Biochemist: The target is dihydrodipicolinate reductase from Rhodobacterales, possibly one domain of it: MKFILFFLFMLIAIKAFSNEKFDKISNEMDFLEIVDGHTLSRPLIKLVVQNDGSITGKAAFRAVNGNWSWDNQLFCRTLFWGERDLGLNCQLVEYNGEIIRFTADEGTGAFADFTIEKN

The starting design is a 67-residue minibinder: MTYSEADVEEAAKKLAKWFKKGKPEAPKGLTDEQRLQFARFYIENIPRGLSPEESLAAFRREVLAAQ

Computed backbone of the complex, before any changes:
Amino acid sequence: MKFILFFLFMLIAIKAFSNEKFDKISNEMDFLEIVDGHTLSRPLIKLVVQNDGSITGKAAFRAVNGNWSWDNQLFCRTLFWGERDLGLNCQLVEYNGEIIRFTADEGTGAFADFTIEKN
Amino acid sequence: MTYSEADVEEAAKKLAKWFKKGKPEAPKGLTDEQRLQFARFYIENIPRGLSPEESLAAFRREVLAAQ
Repeated sequence: MKFILFFLFMLIAIKAFSNEKFDKISNEMDFLEIVDGHTLSRPLIKLVVQNDGSITGKAAFRAVNGNWSWDNQLFCRTLFWGERDLGLNCQLVEYNGEIIRFTADEGTGAFADFTIEKN
Repeated sequence: MTYSEADVEEAAKKLAKWFKKGKPEAPKGLTDEQRLQFARFYIENIPRGLSPEESLAAFRREVLAAQ
């Protein structure tokens, strides 16, 4: 019985450790240190998240425009892709030193990975 | 959505570069024509928010397996 309970706790800890290559970004200042003055990039997508609360860029040959705020440890943004309203979504932000990850629906949804293009 | 053949070629180059960075064999098993088909798929499905890796898996499942 004691070994079974210990094994269950070890399984929980192993799952948590398997995700440690990405660190959660829990506050706005740490987020801005990563993104401010840089371009978030993936194939055909370039976005700039500015410290004034704006998002600008391009995705698949259309303009991207929106706004963001940091709310309760989440990146909350509105976006338009051309004329398409992608709506409000609050996202979990993680970073591994090279890749920044945004996970939709407060960390329960699909994730999008971007590289950081400095300058 | 409107895009040119030049846009597809550009997308294919950028996708190839992305996969090369940490995965030298990706996209594995695609012909040159299928790499262009994948680039078109990626362009058309941008609103889905998929990673290039997820898009490749979706392309294989939704396009190649359906042929």

What is the site like?

Structural biologist: It is largely hydrophobic, formed by target loop residues P43, L44, A60 and F61 and strand residues I45 and W81, with R42, R62 and R84 nearby. The binder meets it mainly through its N-terminal loop and first two helices. Every structure and effect on binding here is a computational prediction rather than a measurement.

Biochemist: Call the best design so far the baseline. How would the binder edit Y3F change engagement with the target?

Structural biologist: It is predicted to strengthen engagement greatly, and becomes the baseline. In the N-terminal loop, Y3 rests against target F61 alone, whereas F3 also reaches A60, R62 and W81. Losing the hydroxyl probably lets the ring settle deeper. Binder T2 gains a backbone hydrogen bond to target R62, and helix 1 trades some contacts with target R42, P43 and L44 for more with F61.

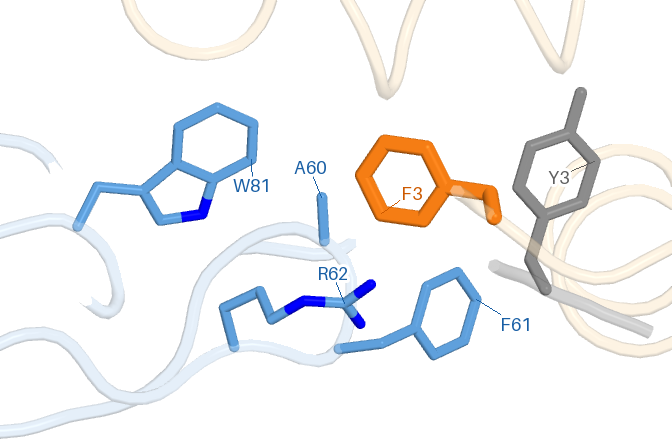
Y3F beside target A60, F61, R62 and W81, with the old side chain gray, the new one orange and target residues blue. In every panel, a dashed line is a polar contact in that particular model; the description keeps to bonds found in a majority of the models.

Biochemist: Were the binder to carry D7G, how would it fare?

Structural biologist: It is predicted to fare far worse, so D7 stays. This helix 1 aspartate lies against target F61, and with glycine no reliable binding arrangement emerges. Glycine removes the side chain and may also loosen the helix.

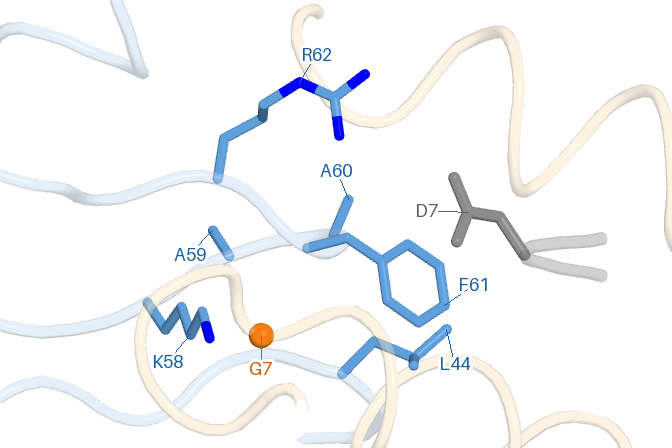
D7G overlaid on the earlier pose, with target L44, K58, A59, A60, F61 and R62.

Biochemist: Is the D7E variant predicted to bind more strongly?

Structural biologist: Yes, predicted binding improves, and E7 is kept. Glutamate preserves the contact with target F61 and adds a salt bridge to R62, plausibly because its extra methylene extends the carboxylate's reach. Binder A11 also regains target L44.

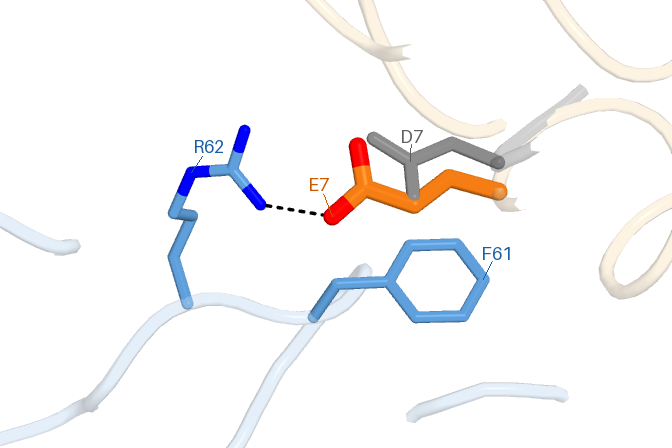
D7E with target F61 and R62.

Biochemist: Does A11S reduce the binder's affinity?

Structural biologist: No, computed affinity is about the same, and the baseline keeps A11. In helix 1, alanine touches target L44 and F61. Serine retains only L44, and binder I43 also loses target F61. Serine is presumably small enough to be tolerated despite its hydroxyl.

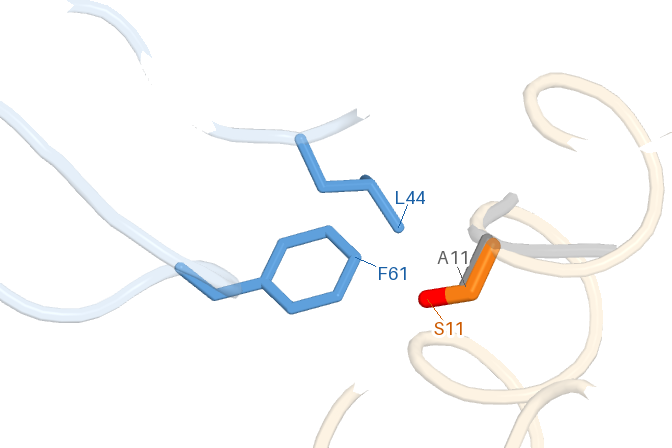
A11S with target L44 and F61.

Biochemist: Is I43E favourable or unfavourable for binding?

Structural biologist: Strongly unfavourable in the prediction, so it is dropped. I43, in helix 2, covers target A60 and F61, and the glutamate variant cannot be placed with confidence. Burying a charge against that nonpolar surface is probably costly.

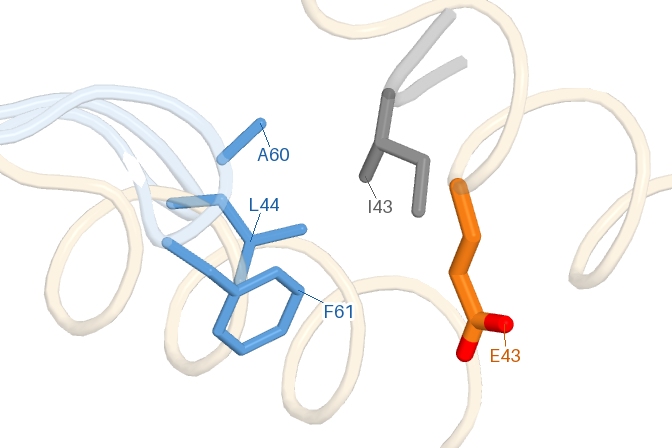
I43E overlaid on the earlier pose, with target L44, A60 and F61.

Biochemist: How do K14V and Y42H together look for binding?

Structural biologist: Promising: modelled binding improves, and both carry forward. In helix 1, K14 touches target L44, while V14 meets both P43 and L44. In helix 2, Y42 lies against that pair and hydrogen-bonds to the P43 backbone, whereas H42 only grazes L44. Binder L15 gains target L44, and binder L50 loses its backbone hydrogen bond to target R42. Valine may suit this nonpolar loop, but the step cannot separate the two edits.

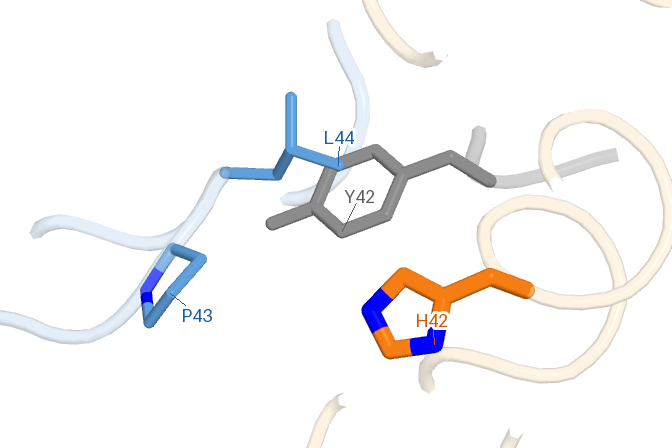
Y42H with target P43 and L44.

Biochemist: How would W18L with A26K change engagement?

Structural biologist: The pair is predicted to weaken it greatly, and neither is kept. W18, in helix 1, leans on target P43, while leucine finds no lasting contact. Binder loop position 26 has no steady contact either way. The binder shifts, and its A11 and L15 lose target L44. Losing the large indole is a plausible cause, though A26K may contribute.

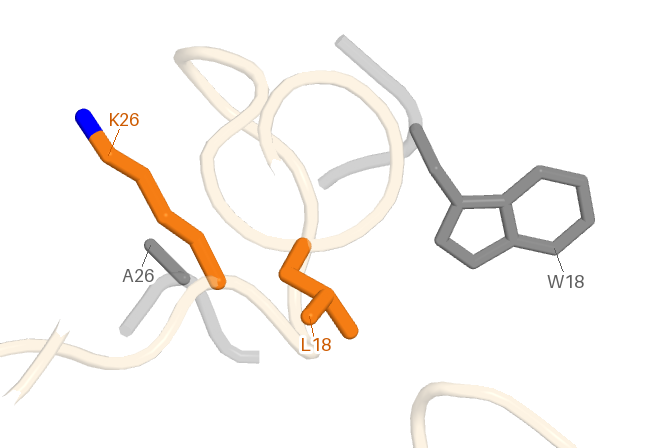
W18L and A26K, with the old binder overlaid on the new pose and no target residue close enough to draw.

Biochemist: Were the binder to carry A11L, how would it compare with the baseline?

Structural biologist: It is expected to do far worse, so alanine stays. A11 fits against target L44 and F61, and leucine leaves the binder without a dependable placement. Since serine is tolerated, the likely problem is bulk in a tight space.

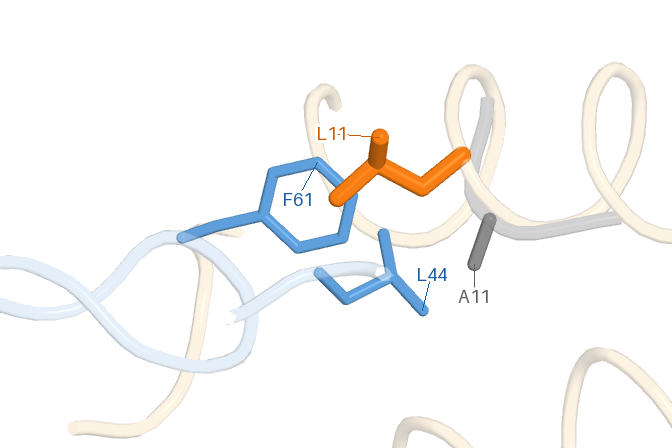
A11L overlaid on the earlier pose, with target L44 and F61.

Biochemist: Is the S4T variant predicted to bind more strongly?

Structural biologist: No, the prediction is comparable, and S4 remains. Neither residue at this loop position holds a contact with the target, so the added methyl seems to have little to act on.

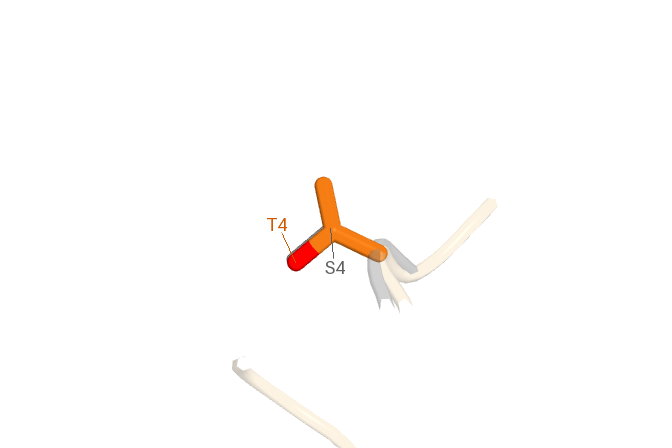
S4T, with no target residue close enough to draw.

Biochemist: Does E7I reduce affinity?

Structural biologist: Yes, predicted affinity falls sharply, and E7 stays. Glutamate lies along target F61 and pairs with R62. Isoleucine cannot form that salt bridge, and no convincing complex results. Together with the glycine and aspartate variants, this suggests that the position needs an acidic side chain.

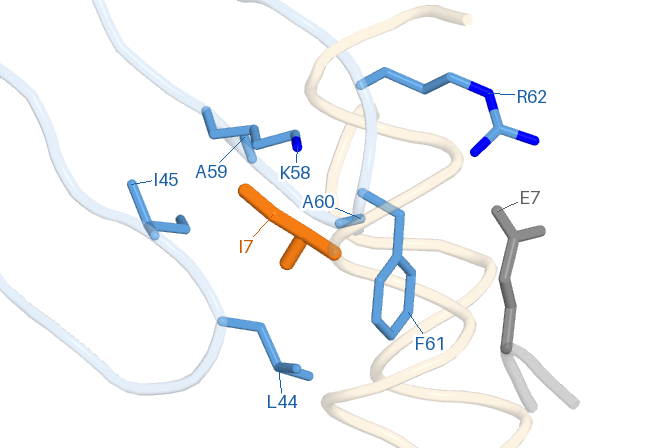
E7I overlaid on the earlier pose, with target L44, I45, K58, A59, A60, F61 and R62.

Biochemist: Is E44D favourable or unfavourable?

Structural biologist: Neither; it is computed to be neutral and is left out. Binder E44, in helix 2, only brushes target W81 and R84, and aspartate brushes W81 alone. Such marginal contacts probably contribute little.

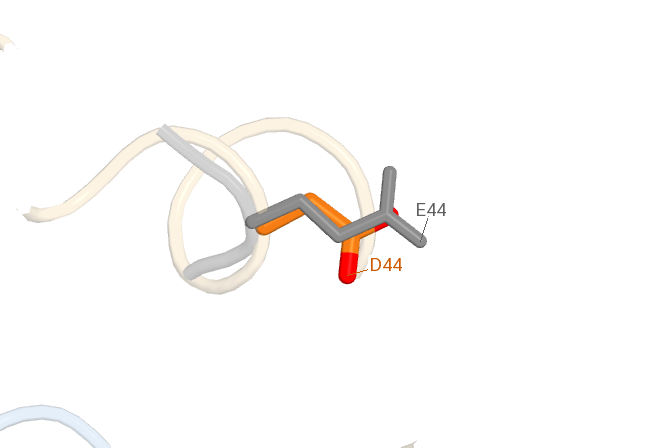
E44D, with no target residue near enough to show.

Biochemist: How does I46L look for binding?

Structural biologist: Unremarkable, with predicted binding about unchanged, so I46 stays. From helix 2, both isomers sit against target I45, A59, A60 and W81, although with leucine binder I43 loses target F61. This hydrophobic patch seems to accept either branching pattern.

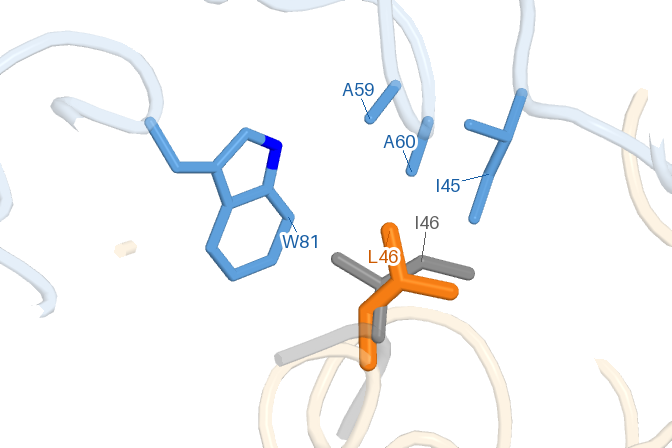
I46L with target I45, A59, A60 and W81.

Biochemist: How would I43S change engagement?

Structural biologist: It weakens modelled engagement greatly and is discarded. Isoleucine covers target A60 and F61, while the serine variant has no trustworthy bound position. Since glutamate and neutral serine both fare badly, lost hydrophobic packing is a likelier common cause than charge.

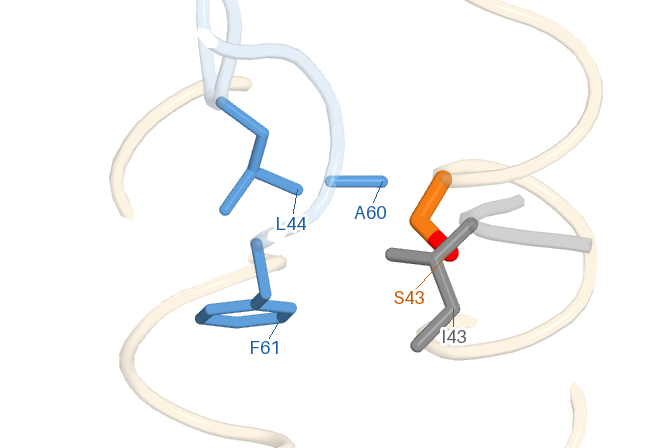
I43S overlaid on the earlier pose, with target L44, A60 and F61.

Biochemist: Were the binder to carry G22N, how would it fare?

Structural biologist: It is predicted to fare better, and N22 joins the baseline. Neither residue at this helix 1 position touches the target consistently, so contacts do not explain the gain. Asparagine might steady the local backbone, but that is conjecture.

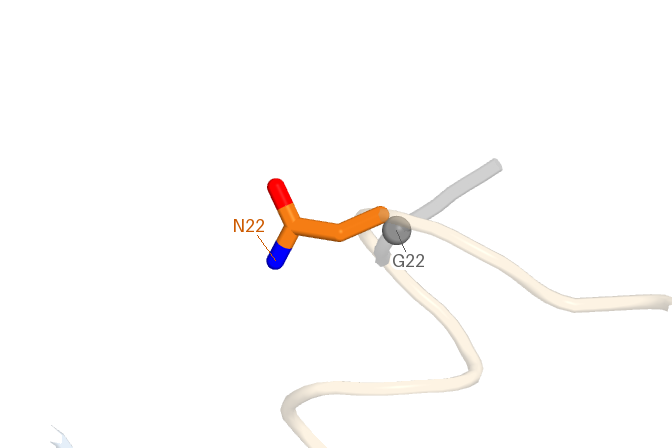
G22N, with no target residue close enough to draw.

Biochemist: Is the T2Y variant predicted to bind more strongly?

Structural biologist: No, predicted binding is comparable, and T2 remains. Both loop residues make the same backbone hydrogen bond to target R62, which may be why the side chain matters little.

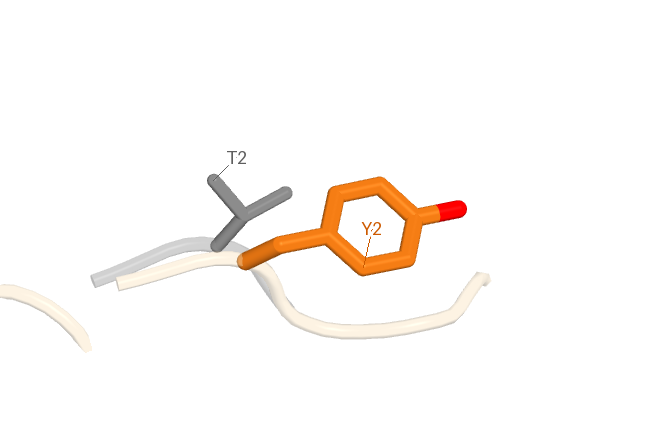
T2Y, with no target residue near enough to show.

Biochemist: Do E10K and L50K together reduce affinity?

Structural biologist: No, expected affinity stays about level, and neither is adopted. In helix 1, E10 and K10 both rest on target F61, probably through their methylenes. In the loop after helix 2, L50 skims target R42, while K50 makes a backbone hydrogen bond to it. Opposing effects of the two edits cannot be excluded.

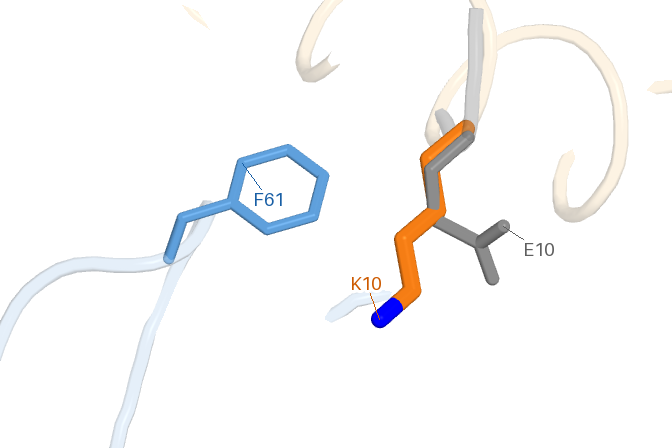
E10K with target F61.

Biochemist: Is F3I with P47L favourable or unfavourable?

Structural biologist: Unfavourable by prediction, so the baseline stands. F3 nestles among target A60, F61, R62 and W81, whereas I3 scarcely reaches R62. In helix 2, P47 contacts target W81 and L86, and leucine keeps both and adds R84. Binder L15 loses target L44, and binder I46 loses target A59. The missing aromatic ring could explain the decline, but the edits are not tested separately.

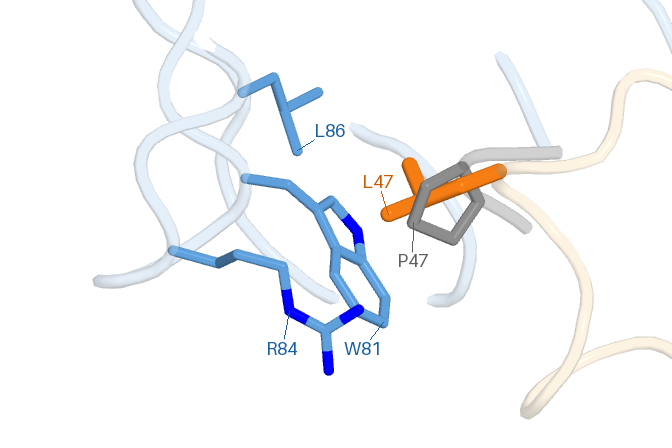
P47L with target W81, R84 and L86.

Biochemist: Which design is best overall?

Structural biologist: The one carrying Y3F, D7E, K14V, G22N and Y42H. It is predicted to bind far better than the start, with a confidently modelled interface: MTFSEAEVEEAAKVLAKWFKKNKPEAPKGLTDEQRLQFARFHIENIPRGLSPEESLAAFRREVLAAQ

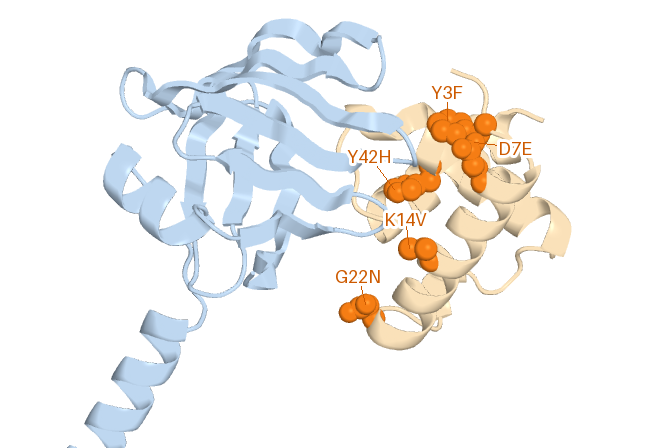
The final complex, with the target pale blue, the binder pale orange and side chains that differ from the start as orange spheres.

Biochemist: What does this target want from a binder?

Structural biologist: The predictions favour close packing around target F61, using phenylalanine at binder position 3, a small residue at 11 and hydrophobic isoleucine at 43. Target R62 is best met by glutamate at 7, alongside a backbone hydrogen bond from position 2. Binder V14, L15 and W18 cover the target's P43 and L44, while isoleucine or leucine at 46 joins P47 against target W81. Asparagine is favoured over glycine at 22 for reasons the contacts leave open.

They disfavour glycine or isoleucine at 7, leucine's bulk at 11, and glutamate or serine at 43. Replacing the rings at 3 or 18 with aliphatic side chains also looks risky, though that evidence comes from paired edits.